# Mutating a nanobody against a viral A-type inclusion protein

Methionine is the signature residue of this site. Four of these flexible, greasy side chains lie along its helices, among tyrosines and charged residues. The target is a Hymenobacteraceae protein annotated as a viral A-type inclusion protein, possibly just one domain of it, and the binder is a nanobody. All structures and binding effects here come from a computer model, with nothing measured.

Target sequence: MVGLCACLGCDRGNTVKVEKAPEKTRIDLLKDEVMAKHDSAMAKYGELYIERKRLSQQADSVPESNAALKEKYGESILALIKADDAMMQWMRSYQAPDSLSEDAALQYLQKEKQEIEVIQQQIKTSLAKAKALNLPKK

Starting nanobody: QVQLQESGGGLVQAGGSLRLSCVASGRISSSDVMVWFRQAPGKERKFVAAIFEVNIKYAESVKGRFTISRDNAKNTVHLQMNSLKPEDTAVYYCHSVDRDLGEPYWGKGTQVTVSS

Co-folded model of the target and the binder:
Amino acid sequence: MVGLCACLGCDRGNTVKVEKAPEKTRIDLLKDEVMAKHDSAMAKYGELYIERKRLSQQADSVPESNAALKEKYGESILALIKADDAMMQWMRSYQAPDSLSEDAALQYLQKEKQEIEVIQQQIKTSLAKAKALNLPKK
Amino acid sequence: QVQLQESGGGLVQAGGSLRLSCVASGRISSSDVMVWFRQAPGKERKFVAAIFEVNIKYAESVKGRFTISRDNAKNTVHLQMNSLKPEDTAVYYCHSVDRDLGEPYWGKGTQVTVSS
Repeated sequence: MVGLCACLGCDRGNTVKVEKAPEKTRIDLLKDEVMAKHDSAMAKYGELYIERKRLSQQADSVPESNAALKEKYGESILALIKADDAMMQWMRSYQAPDSLSEDAALQYLQKEKQEIEVIQQQIKTSLAKAKALNLPKK
Repeated sequence: QVQLQESGGGLVQAGGSLRLSCVASGRISSSDVMVWFRQAPGKERKFVAAIFEVNIKYAESVKGRFTISRDNAKNTVHLQMNSLKPEDTAVYYCHSVDRDLGEPYWGKGTQVTVSS
């Protein structure tokens, strides 16, 4: 907050080294957190379609006698679809709360942080589940 | 198969401007998600801006300084970067997801270097 310069040999007496520039508000920090999770999700977004296509093709080869494996394929494909829909819906609706009061903006950003965290985890979990799923070896 | 090619990077002084272009070898539609990312040395790739349908999103660090736009006639997405800062120094990547086919594509990247 107080003007910071390097504290090495600093003669201001009241200045202590701040590890990070203190110019960011709590709102700014929350916006950054939300967008960091968005960045991570977007980097993996295209994999949802690649894995869905692979699983759909493999599912055709699962024998009818292996109902448990067929169910796992269906569940994994649905999870990938749901993760895609959730990400796109979030991107359509999220807007930075530039016109809200401080309290309303903090409340909004906390809610959106929780929502994007769930979506990020959905993408990660659905991709991990899909990548672990393969046809049995002979 | 769609390929993406970025151009427009270079060396610029702080406060300057650059215009990045990303040309697709195939047709881009408004339903495609077109994204700019950037990656500084030793850091994770970070979101910069996205355009899809009528929606545009910016990272907070570039809001008000960068403008993403689409030119469908030329199969091109642009990133106009104004008021550049040294922390904008990175390799900038164009990324697209064809929502109908689900095919994700990445460009090779273009270097942007902002000197103080």

Residues are numbered sequentially along each chain, without an antibody numbering scheme. A script picks the mutations, and each mutant is built on the running best and compared with it.

Mutant 1. Consider F52->W + Y58->D, both in the binder's CDR2. The starting design has no reliable pose, so neither old residue has known contacts. The pair tends to improve predicted binding and becomes the running best. W52 lies against the target's M88 and M91, plausible partners for a broad aromatic ring, while D58 makes no lasting contact. Since they arrive together, neither can claim the gain.

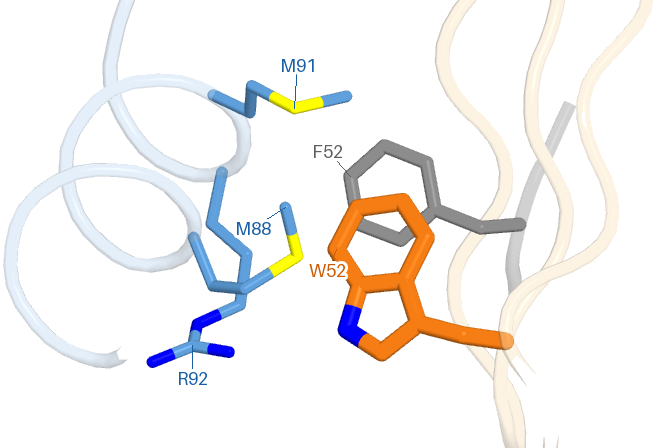
F52->W near the target's M88, M91 and R92, with the old side chain in gray, the new one in orange and target residues in blue. Each close-up shows one of several predicted models, with close polar atoms joined by dashes; the description keeps to bonds found in a majority of the models.

Mutant 2. R99->N replaces a CDR3 arginine that forms salt bridges with the target's D84 and D85. Our model suggests that this greatly hinders recognition, and the running best stays. The mutant finds no convincing pose, probably because asparagine is too short and lacks the charge to pair with the aspartates.

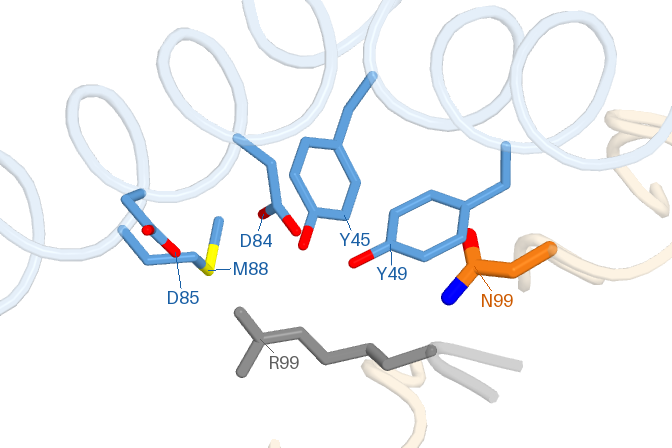
R99->N laid onto the earlier pose, with the target's Y45, Y49, D84, D85 and M88.

Mutant 3. W52->R swaps the ring resting on the target's M88 and M91 for a charged chain. Predicted engagement fades sharply, so W52 stays. The model cannot place this mutant with confidence. Arginine likely suits the methionines poorly, and it would bring positive charge near the target's R92.

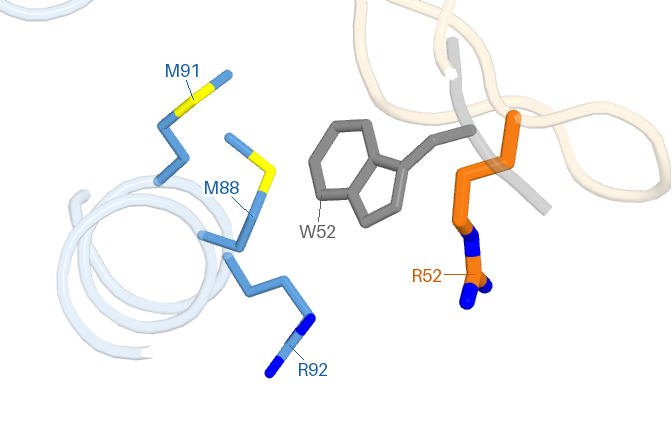
W52->R laid onto the earlier pose, with the target's M88, M91 and R92.

Mutant 4. Next comes W52->L + L101->T. The tryptophan contacts M88 and M91, and L101, in CDR3, leans on the target's R52. Binding drops steeply, per the model, and both mutations are discarded. No dependable pose remains. Each mutation shrinks a nonpolar surface, and either could be responsible.

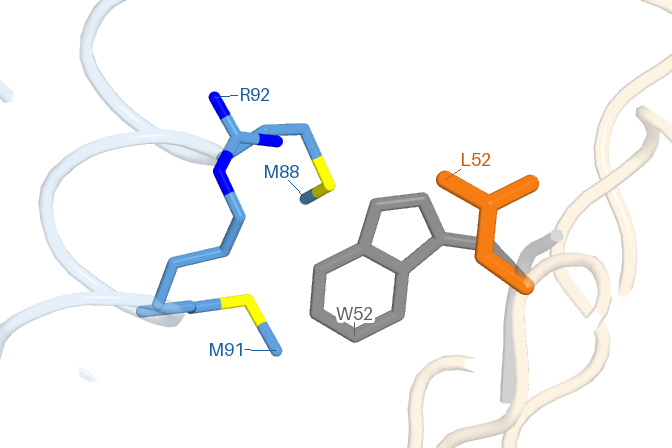
W52->L laid onto the earlier pose, with the target's M88, M91 and R92.

Mutant 5. P104->V changes a CDR3 proline that only grazes the target's I50. With this mutation, the binder is predicted to bind much more strongly, making it the new running best. V104 settles against G46 and I50. The pose also shifts: the binder's E60 reaches the target's K31, and its K63 forms a salt bridge with the target's D98. A branched side chain may fit the space above the glycine, and removing proline may free the loop.

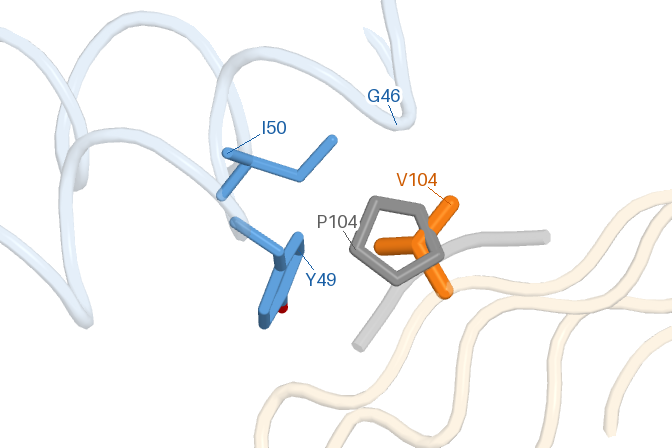
P104->V with the target's G46, Y49 and I50.

Mutant 6. R99->H alters an arginine that now lies along the target's Y49, hydrogen bonds to it and pairs with D84, despite the like charge of R92 nearby. The mutant is expected to fall far short of the running best, so R99 stays. Its pose is uncertain. Histidine, shorter and mostly neutral, probably cannot maintain the salt bridge.

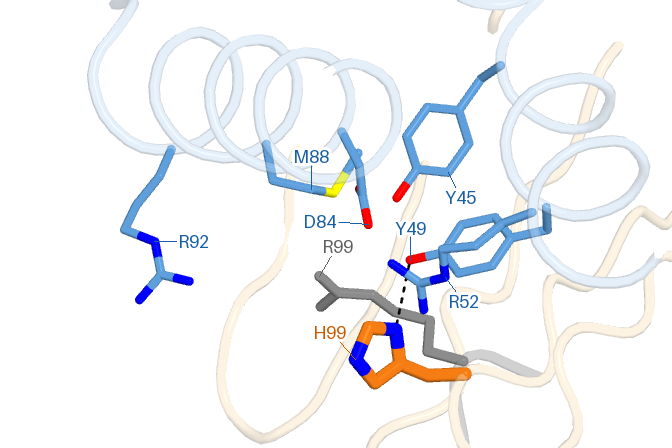
R99->H with the target's Y45, Y49, R52, D84, M88 and R92.

Mutant 7. Consider V97->L, at a CDR3 valine nestled against the target's Y45 and Y49. It tends to worsen predicted binding severely and is dropped. No clear pose emerges. Leucine is also hydrophobic, so the likely trouble is its extra length or different branching.

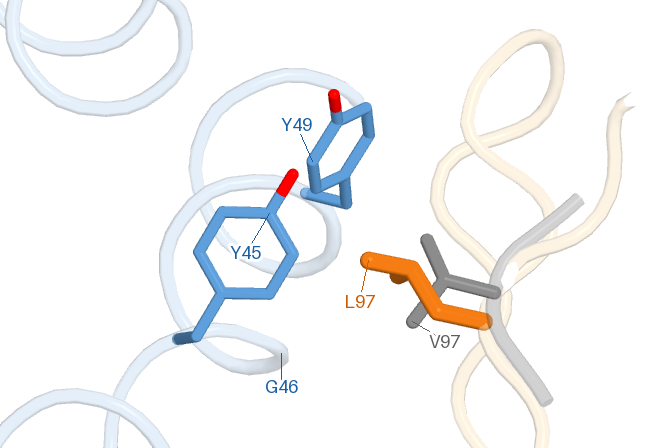
V97->L with the target's Y45, G46 and Y49.

Mutant 8. V97->Y puts an aromatic ring where valine meets those same two tyrosines. Our model suggests that recognition suffers greatly, and V97 stays. Again the binder has no trustworthy placement. Aromatic rings can stack, but this spot seems to lack room for another.

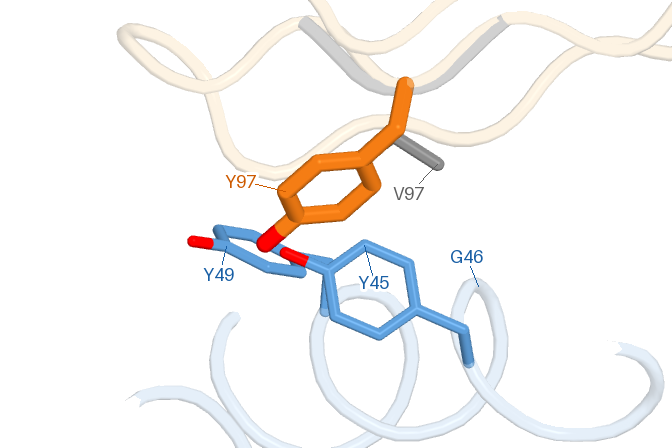
V97->Y laid onto the earlier pose, with the target's Y45, G46 and Y49.

Mutant 9. K57->R + R99->L changes two positive residues. K57, in CDR2, rests on the target's M91 and hydrogen bonds to the backbone of M91 and Y94, while R99 holds Y49 and D84. Engagement likely fades a great deal, and neither mutation is kept. The binder adopts a different pose. R57 contacts M35 and H38, hydrogen bonds to the M35 backbone and forms a salt bridge with D39, and L99 lies against M88, Q89 and R92. These contacts apparently fail to replace the old ones, though the blame cannot be divided.

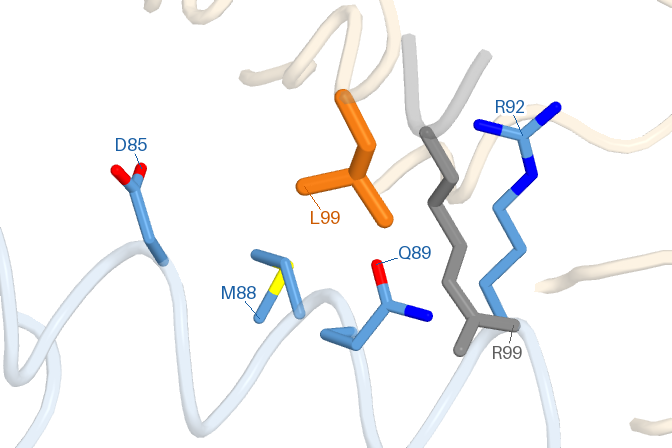
R99->L with the old binder laid onto the new pose, showing the target's D85, M88, Q89 and R92.

Mutant 10. W52->F returns the original residue to the spot where tryptophan touches the target's M88 and M91. Binding rises sharply, per the model, and this becomes the running best. F52 contacts M88 and R92, the binder's V33 gains M88, and its N55 gains M91 and R92. The binder's E60 and K63 lose their salt bridges to the target's K31 and D98. The smaller ring may let its neighbors move closer. The starting design also had F52, so its value seems to depend on D58, V104 or both.

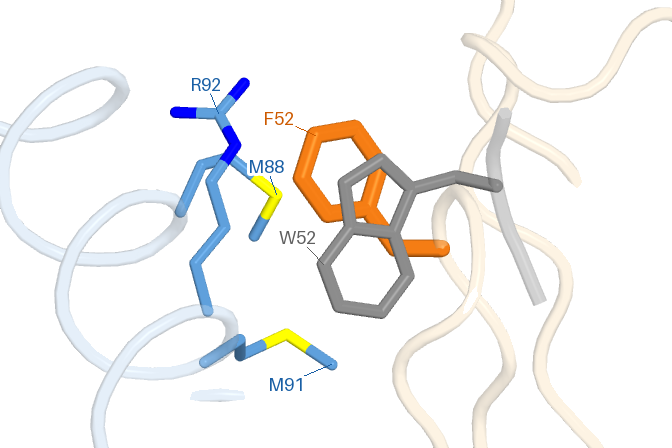
W52->F with the target's M88, M91 and R92.

Mutant 11. V97->Y comes up again, now alongside F52, with the valine still against the target's Y45 and Y49. With this mutation, the binder is predicted to bind far less strongly, and V97 remains. The pose is once more unresolved, suggesting that the change in CDR2 has made no extra room here.

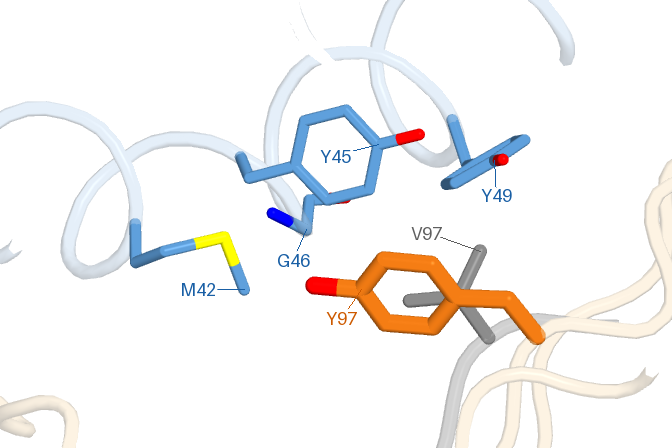
V97->Y with the target's M42, Y45, G46 and Y49.

Mutant 12. K57->S shortens a lysine that runs past the target's H38, M91 and Y94 and hydrogen bonds to the backbone of the latter two. The mutant is expected to fall well short of the running best, so K57 stays. S57 touches only H38, with a hydrogen bond. Elsewhere, the binder's V104 gains Y49, its E60 loses M35, and its K63 nears the like-charged K31 of the target. Serine is probably too short to reach the backbone oxygens near the helix end.

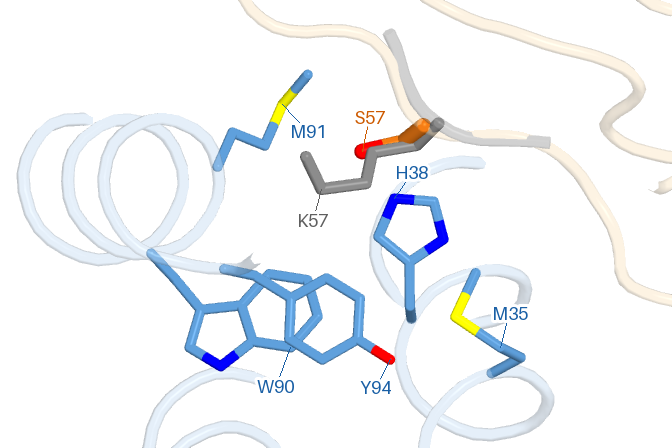
K57->S with the target's M35, H38, W90, M91 and Y94.

Mutant 13. Consider E53->I + D98->Y. The binder's E53, in CDR2, forms a salt bridge with the target's R92, while its D98, in CDR3, has no stable contact. The pair tends to worsen predicted binding greatly and is set aside. The model finds no firm pose. Losing the salt bridge is a plausible cause, but the new tyrosine could also disturb CDR3.

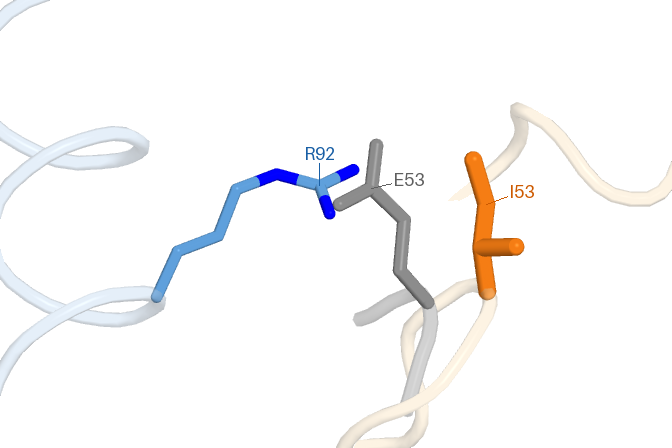
E53->I with the target's R92.

Mutant 14. V104->T gives a hydroxyl to the residue lying on the target's G46 and I50. Our model suggests that recognition is about unchanged, and V104 stays. T104 keeps G46 but loses I50. That contact therefore looks dispensable, and the earlier gain may owe more to a small branched shape or to removing proline.

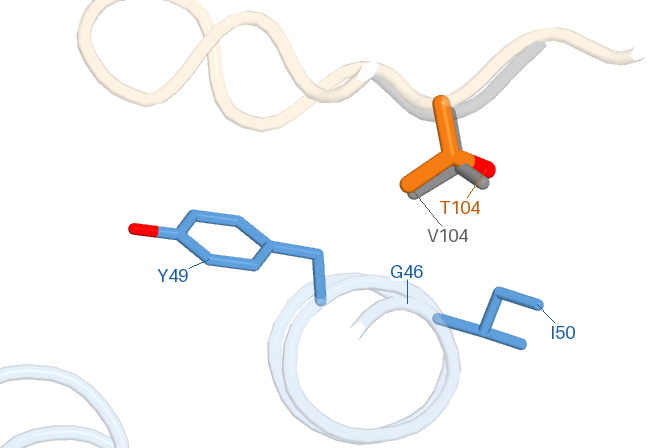
V104->T with the target's G46, Y49 and I50.

Mutant 15. A50->P changes a CDR2 alanine that just brushes the target's M42 and M91. Predicted engagement fades markedly, so A50 stays. No credible pose is found. Such light contacts do not explain the loss, but proline may distort the strand leading into the loop.

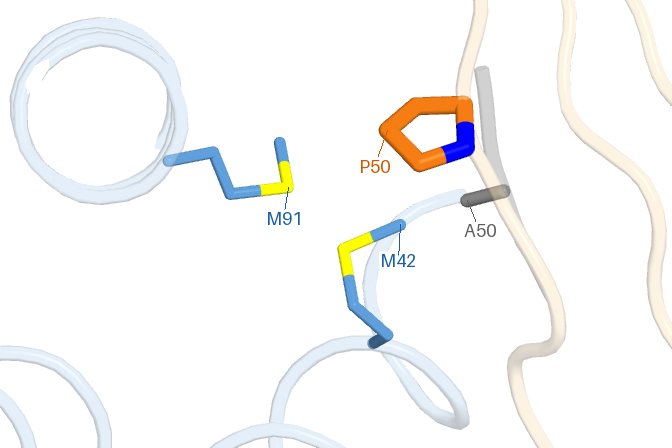
A50->P with the target's M42 and M91.

Mutant 16. D58->N + D98->R removes two negative charges from the binder. D58 skims the target's M35, and D98 has no consistent partner. Binding holds roughly steady, per the model, and the running best is unchanged. N58 still skims M35 and R98 finds no lasting contact, while the binder's E103 loses its salt bridge to the target's K53. Both mutated positions seem peripheral.

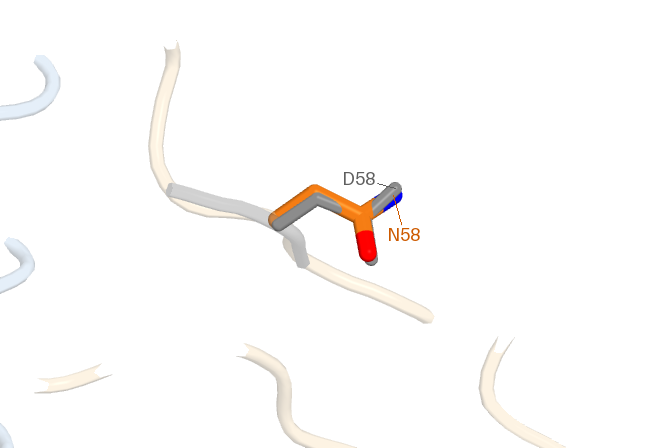
D58->N, with no target residue close enough to be drawn.

The overall best is mutant 10, which differs from the start only by Y58->D + P104->V. It has a confidently modelled interface and is predicted to bind far better than the starting design.

Final nanobody: QVQLQESGGGLVQAGGSLRLSCVASGRISSSDVMVWFRQAPGKERKFVAAIFEVNIKDAESVKGRFTISRDNAKNTVHLQMNSLKPEDTAVYYCHSVDRDLGEVYWGKGTQVTVSS

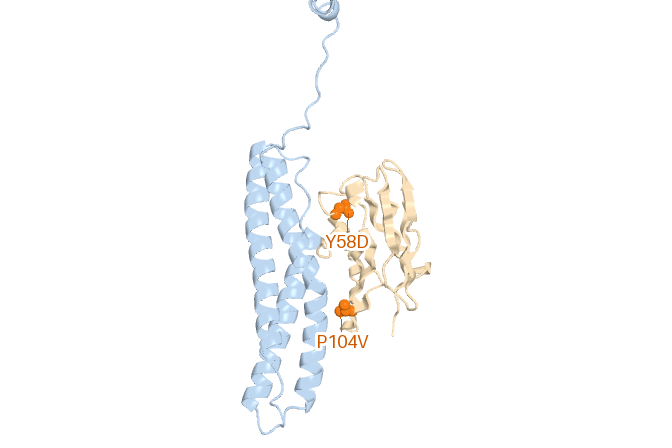
The final complex, with the target in pale blue, the binder in pale orange and side chains that differ from the start as orange spheres.

What does this target want? In CDR3, the predictions favor arginine at 99, pairing with the target's D84 and D85 and hydrogen bonding to Y45 and Y49. They favor a compact valine at 97 against those tyrosines, and valine or threonine at 104 over G46.

In CDR2, they favor an aromatic ring at 52 against the target's M88, with phenylalanine ahead of tryptophan once V104 is present. Position 57 suits a lysine that reaches the backbone of M91 and Y94. Glutamate at 53, facing R92, looks worth keeping, though it was never changed alone. The framework's F37 and F47 add untested contacts with the target's H38, D39, M42 and A43.

The predictions argue against larger residues at 97, shorter neutral ones at 57 or 99, arginine at 52, and proline at 50 or 104. The binder's positions 58 and 98 appear more forgiving, at least of asparagine and arginine together.